The target is PRTRC system protein E from Burkholderiales.

Target sequence: MSKITVPMVEVTVRRDANTITPVAVPPYELTMLRQMFGKENVNGDKVVGHIEVDPAGEHERLSAKYGAQKVVKVYGDDGGERLQEMVEKAAVKAKEPTKAEKAAAEKAAKEAEEAARKAAEAAAQ

Starting minibinder sequence: GMSREEFLRFAREIREEAREEGIPTHELEWIIEMAREAEDFEKFRENYIFQLEMWREAVRRARARR

Modelled complex:
């Protein structure tokens, strides 16, 4: 039940000749988008954020989002084992930070935590 | 266009419906957080409304199967 941090990667998806739509998903989910829309129609690699995920829970999320049959087709009929490995490989690893980088990361984390707390209060949770 | 508050209400409604169906909500939570913090909300809305609509359809499918 340990959560890990993975990047959210923004890509553009050409859904038809006239419709180009940005989406942000973790890297392992790009495989699904490429299967659905064609590899030539999924472009980009910009990290726009990070999300905490339970690696074992991503199979369930993707199954709900795309349907169980597509998840089996894309990731294999193995109960989510391969997908879980892909999620774990996508984890953001801390590089060795300098003291200044560590202090900046701590400041950013405090600001994000405060923003999330204020957002939760405003969101009527 | 849809205002930030309307977008947030829409996303939160989808999140609650997903919770009722036992669907993981962390992607919807991320979208909600990003929408609250977006400096250029009109650009944000254009960029993320499709993902919200995908989740609305996912919830509709789950409810129809139950």

All structures and effects on binding described here are computed predictions, not laboratory measurements.

## Mutant 1: A58→L

The mutation A58→L, in helix 3 of the binder, makes predicted binding much weaker than in the starting design. The alanine only grazes target A64 and K65, and with leucine the binder can no longer be placed reliably on the target. There is probably too little room here for a larger, branched side chain, and the mutation is dropped.

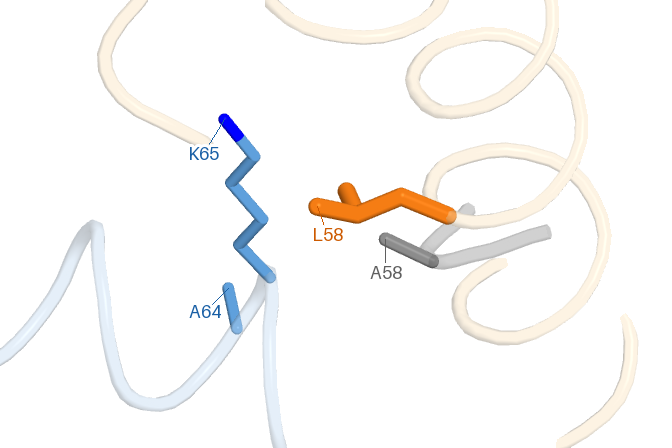
A58→L is shown with the old side chain in gray, the new one in orange, and target A64 and K65 in blue. Each close-up shows one of several predicted models, with close polar atoms joined by dashes; the text counts only contacts that most of the models share.

## Mutant 2: R36→H and F50→L

With R36→H in helix 2 and F50→L in helix 3, computed binding goes down. Neither residue at binder position 36 keeps a lasting contact with the target. F50 lies against target R15, T21 and V23, whereas leucine reaches only T21, and binder W30 also loses touch with target A24. Losing the broad ring is the likelier cause, although the paired mutations leave this unproven. Neither is kept.

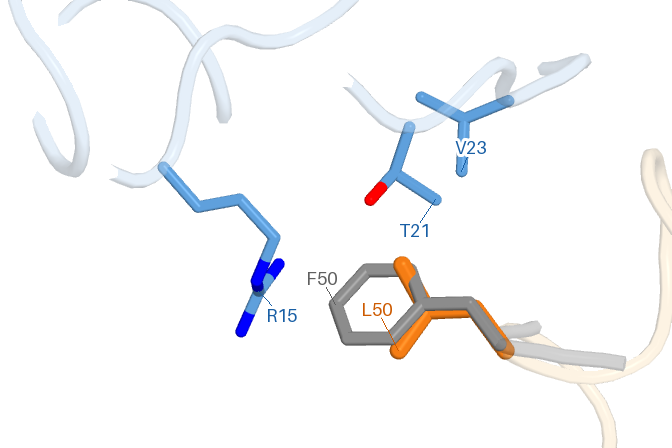
F50→L appears beside target R15, T21 and V23.

## Mutant 3: R12→Q

R12→Q, in helix 1, leaves the modelled interaction essentially unchanged. Neither arginine nor glutamine engages the target consistently, so the charge here seems to matter little. The starting sequence remains the best design so far.

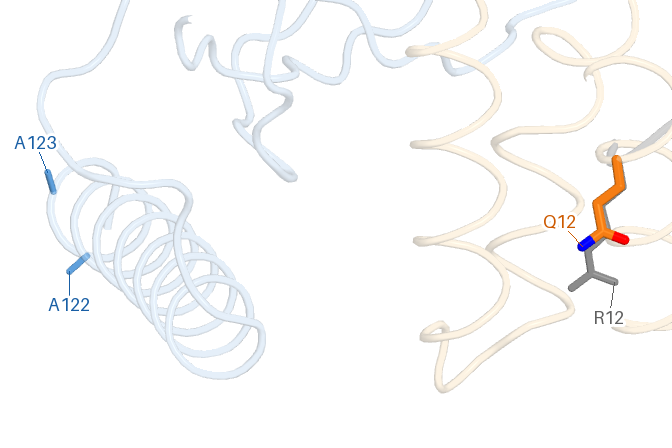
R12→Q is drawn with target A122 and A123.

## Mutant 4: E37→Y and Q51→K

Combining E37→Y in helix 2 with Q51→K in helix 3 sends computed binding sharply down. Binder E37 has no persistent target contact, but Q51 touches target V23 and A24 and forms a hydrogen bond to the A24 backbone. The mutant yields no dependable model of the complex and is discarded. A charged lysine may be poorly suited to these nonpolar neighbors, though the tyrosine could also contribute.

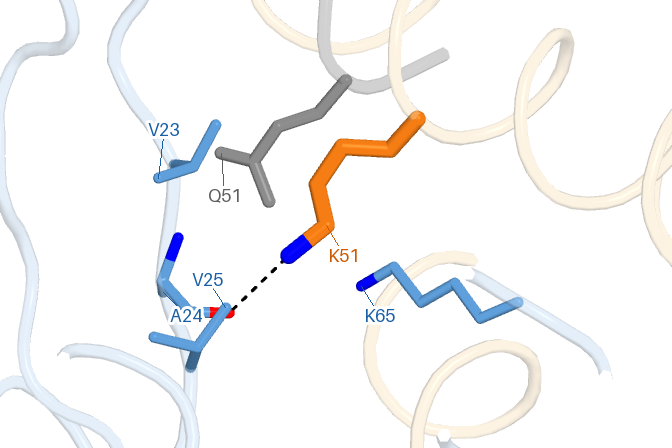
Q51→K is shown among target V23, A24, V25 and K65.

## Mutant 5: W30→L

The modelled interaction gets much weaker with W30→L in helix 2. Tryptophan rests against target M8, A24 and I51 and donates a hydrogen bond to the backbone of target H50. With leucine, no clear binding arrangement emerges. Leucine is nonpolar too, but it is smaller and lacks the ring NH, which suggests that hydrophobicity alone is insufficient here. W30 stays.

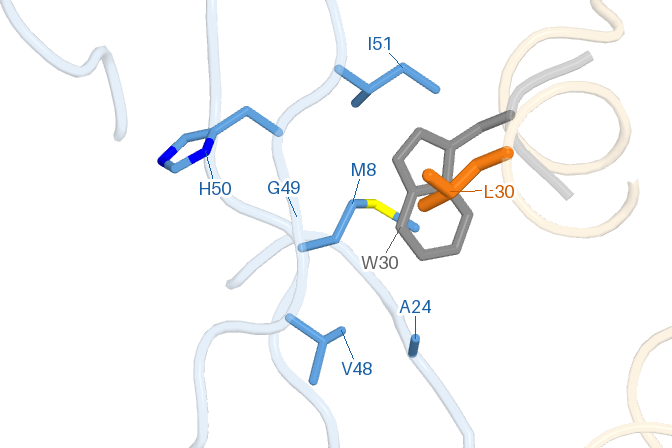
W30→L is shown with target M8, A24, H50 and I51.

## Mutant 6: W30→E and F50→L

When W30→E is paired with F50→L, predicted binding is far weaker. The binder gives up both the tryptophan beside target M8 and I51 and the phenylalanine beside target T21 and V23, and its placement becomes uncertain. Glutamate would bring a charge to a largely nonpolar patch. The result agrees with the earlier losses involving these positions, but cannot be divided between the mutations, and both are rejected.

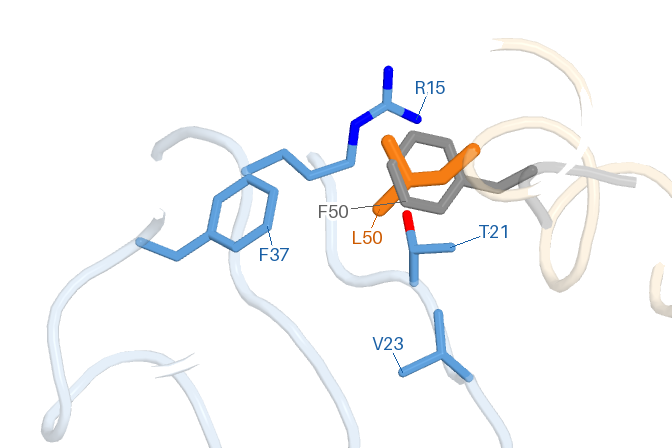
F50→L is drawn with target R15, T21, V23 and F37.

## Mutant 7: E27→D and Q51→G

Computed binding goes down steeply with E27→D in helix 2 and Q51→G in helix 3. Binder E27 forms salt bridges with target R61 and K65, despite the nearby negative charge of target E29. The shorter aspartate may not reach those partners, while glycine removes the side chain at position 51 and tends to destabilize helices. With no trustworthy structure for the mutant complex, either explanation is possible. Neither mutation is retained.

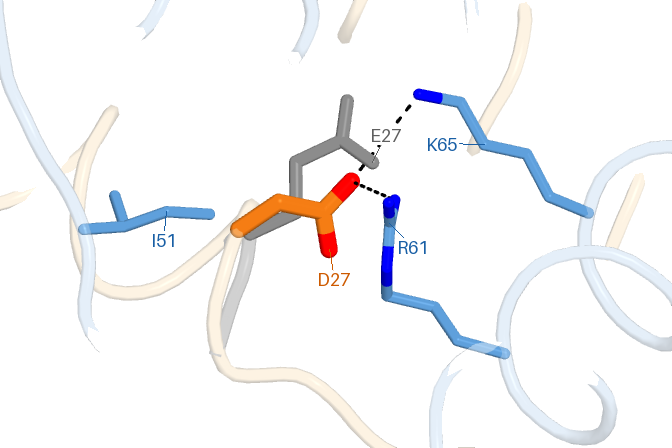
E27→D appears with target I51, R61 and K65.

## Mutant 8: Q51→L

On its own, Q51→L makes the modelled interaction much weaker. Leucine cannot reproduce the glutamine's hydrogen bond to the backbone of target A24, and the binder finds no well-defined position. One reading is that leucine sacrifices the polar contact without adding enough nonpolar contact in return. The starting sequence is still the best design so far.

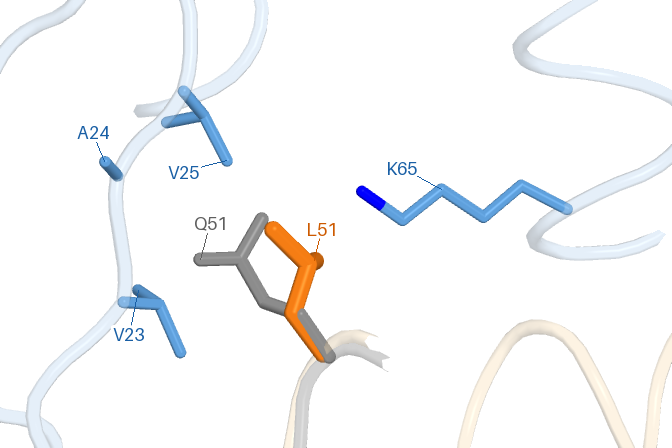
Q51→L, overlaid on the earlier design's pose, is shown with target V23, A24, V25 and K65.

## Mutant 9: F50→I and M54→R

The helix 3 mutations F50→I and M54→R together give weaker predicted binding. Like leucine before it, isoleucine at position 50 retains only target T21. Arginine keeps the methionine's contacts with target K65 and Y66, but brings a positive charge close to target R15, and binder Q51 no longer rests against target A24. Reduced packing and charge repulsion may both play a part, and the pair is set aside.

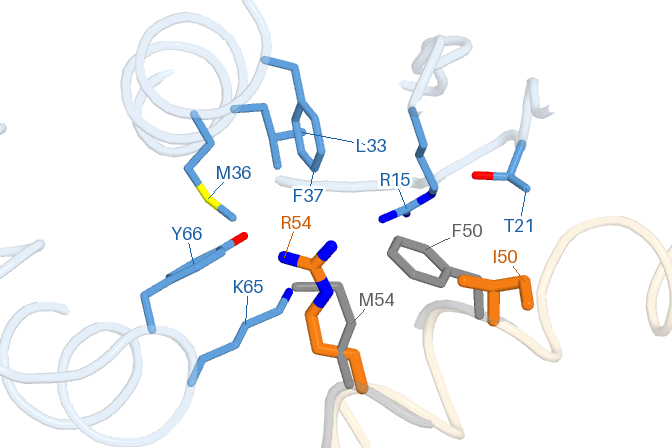
F50→I and M54→R are shown with target residues including R15, T21, K65 and Y66.

## Mutant 10: P24→S

P24→S, in the loop before helix 2, takes computed binding a long way down. Proline touches target E60 and R61, while serine touches only R61. Farther away, binder W30 gains contact with target V48 but loses its hydrogen bond to target H50, and binder M54 parts from target K65. The rigid proline may hold the loop in a shape that aligns the rest of the interface, and it stays.

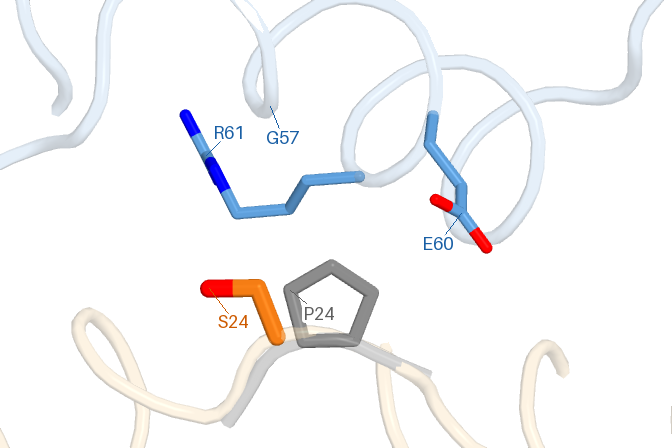
P24→S is drawn beside target G57, E60 and R61.

## Mutant 11: Y48→F

With Y48→F in helix 3, the modelled interaction gets stronger. Both rings lie against target A24, and binder W30 gains a contact with target G49. Removing the hydroxyl may avoid the cost of partly burying a polar group, but the contacts offer no clear explanation. This mutant becomes the best design so far, and F48 is carried forward.

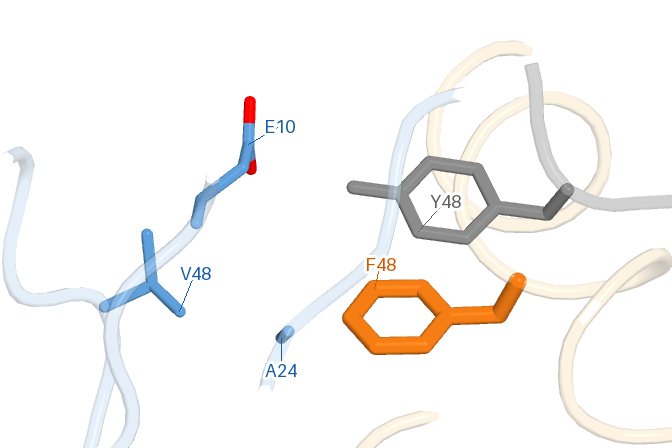
Y48→F appears with target E10, A24 and V48.

## Mutant 12: N47→W

Adding N47→W in helix 3 makes predicted binding weaker than in the best design so far. Asparagine touches target P22, whereas tryptophan meets target I51, R61 and K65 in a different docking arrangement. The bulky side chain may not fit the original site, so that its new contacts come at the expense of the earlier arrangement. The mutation is dropped.

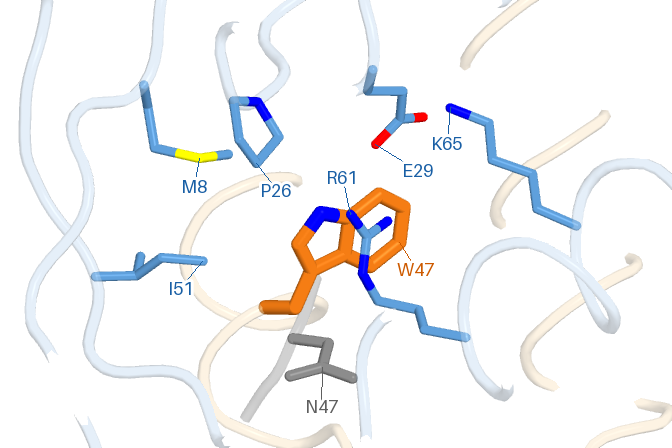
N47→W is shown near target I51, R61 and K65, with the old binder overlaid on the new pose.

## Mutant 13: H26→M and W55→E

H26→M in helix 2, together with W55→E in helix 3, drives computed binding far down. Histidine forms a hydrogen bond to target E58 and leans on target R61. Methionine keeps R61 and adds target I51 and V53, but loses the bond. At position 55, glutamate forms a salt bridge with target K65, replacing a ring that spans target R61 and K65.

Among other shifts, binder P24 loses target E60 and binder W30 loses its hydrogen bond to target H50. The new contacts apparently fail to compensate, though neither mutation can be blamed alone. Both are discarded.

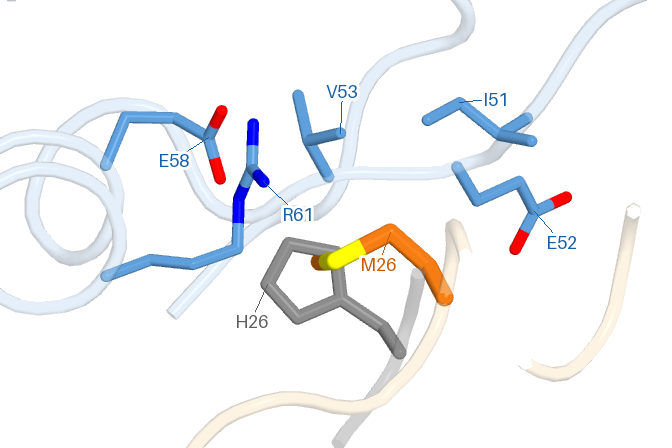
H26→M is drawn with target I51, V53, E58 and R61.

## Mutant 14: M54→W

Predicted binding is stronger with M54→W in helix 3. Methionine contacts target K65 and Y66. Tryptophan keeps Y66, extends to target M36 and F37, and donates a hydrogen bond to the K65 backbone. Its larger surface and ring NH seem to outweigh the packing that binder Q51 loses with target V23 and A24. W54 joins F48 in the best design so far.

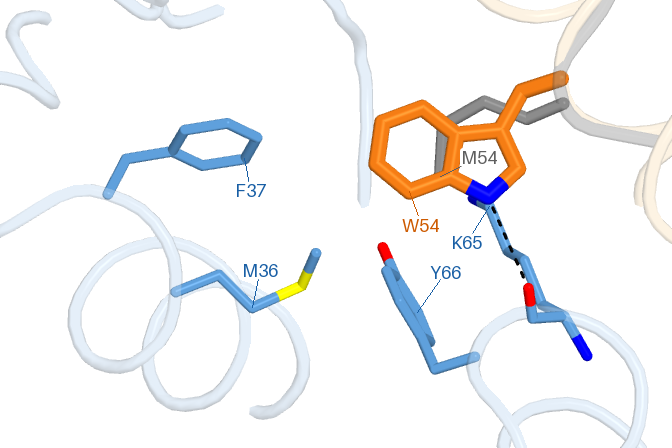
M54→W is shown among target M36, F37, K65 and Y66.

## Mutant 15: H26→F

After H26→F in helix 2, the modelled interaction gets weaker. Phenylalanine touches a broad patch formed by target P26, I51, V53, E58 and R61, but cannot keep the histidine's hydrogen bond to E58. As in the mutant containing H26→M, binder W30 loses its bond to target H50 and binder P24 loses target E60. Binder W55 also leaves target A64. Histidine may therefore help orient helix 2 in a way that extra nonpolar contact does not, and it is retained.

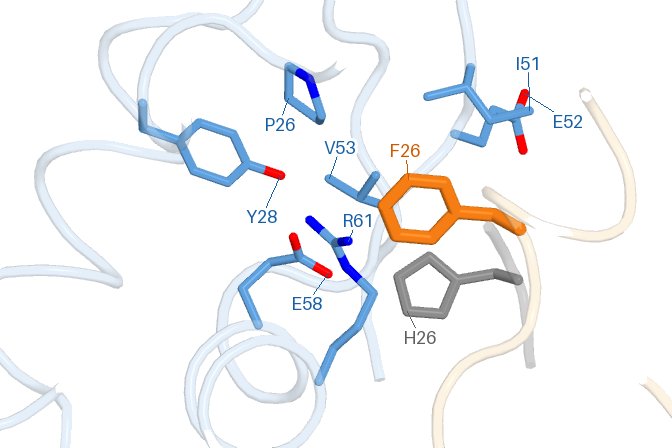
H26→F appears with target P26, I51, V53, E58 and R61.

## Mutant 16: N47→L and Q51→F

With N47→L and Q51→F, a turn apart in helix 3, computed binding goes up. Leucine keeps the asparagine's contact with target P22 and adds target E10, V23 and A24. Phenylalanine gives up the hydrogen bond to the A24 backbone and settles against target V23, V25, L33, K65 and Y66. Elsewhere, binder W30 trades contact with target A24 for target H50, binder W54 loses target F37, and binder R61 loses its hydrogen bond to target K65.

The glutamine's hydrogen bond thus appears replaceable. A ring may fill space that Q51→L could not, although L47, F48 and W54 also distinguish this design from that mutant. Neither new mutation can take sole credit, and both are kept.

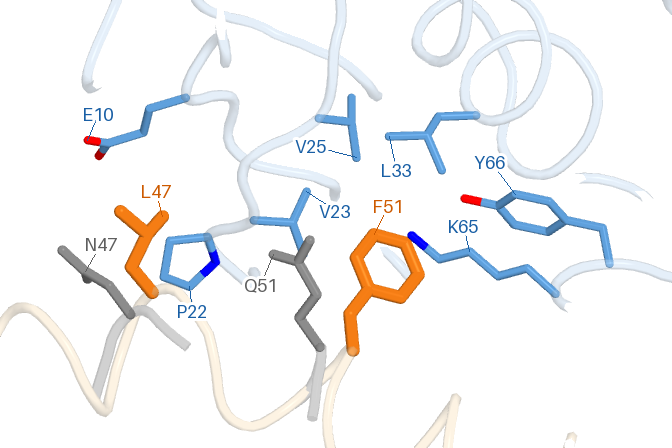
N47→L and Q51→F are shown with target E10, P22, V23, V25, L33, K65 and Y66.

## What the target wants

The best design overall carries N47→L, Y48→F, Q51→F and M54→W. Its predicted binding is much stronger than that of the starting design, and its interface is modelled with confidence.

Final sequence: GMSREEFLRFAREIREEAREEGIPTHELEWIIEMAREAEDFEKFRELFIFFLEWWREAVRRARARR

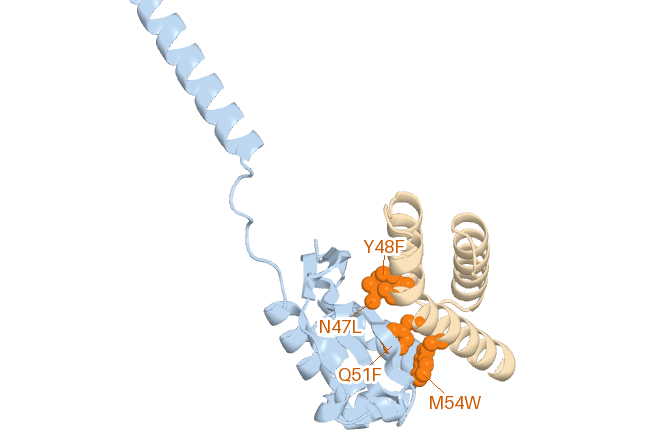
The final complex shows the target in pale blue, the binder in pale orange and the mutated side chains as orange spheres.

The predictions favor a nonpolar, largely aromatic face on binder helix 3. L47, F48 and F50 cover the target strand from T21 to A24, while F51 and W54 reach toward target L33, M36 and Y66, and W55 lies across target R61, A64 and K65. At position 48 they prefer phenylalanine to tyrosine, and at position 54 a tryptophan that supplies both surface and a hydrogen bond.

In and just before helix 2, they favor the original residues: a rigid P24, H26 bonded to target E58, E27 paired with target R61 and K65, and W30 against target M8 and I51 with its bond to the H50 backbone.

They disfavor serine at binder position 24, nonpolar replacements at 26, leucine at 30 or 58, tryptophan at 47, and leucine alone at 51. Aliphatic residues at 50, aspartate at 27, glycine at 51 and charges at 30, 51, 54 or 55 also look unfavorable, though that evidence comes only from paired mutations. Overall, added nonpolar surface is expected to help most when it leaves the docking arrangement and the polar contacts of helix 2 intact.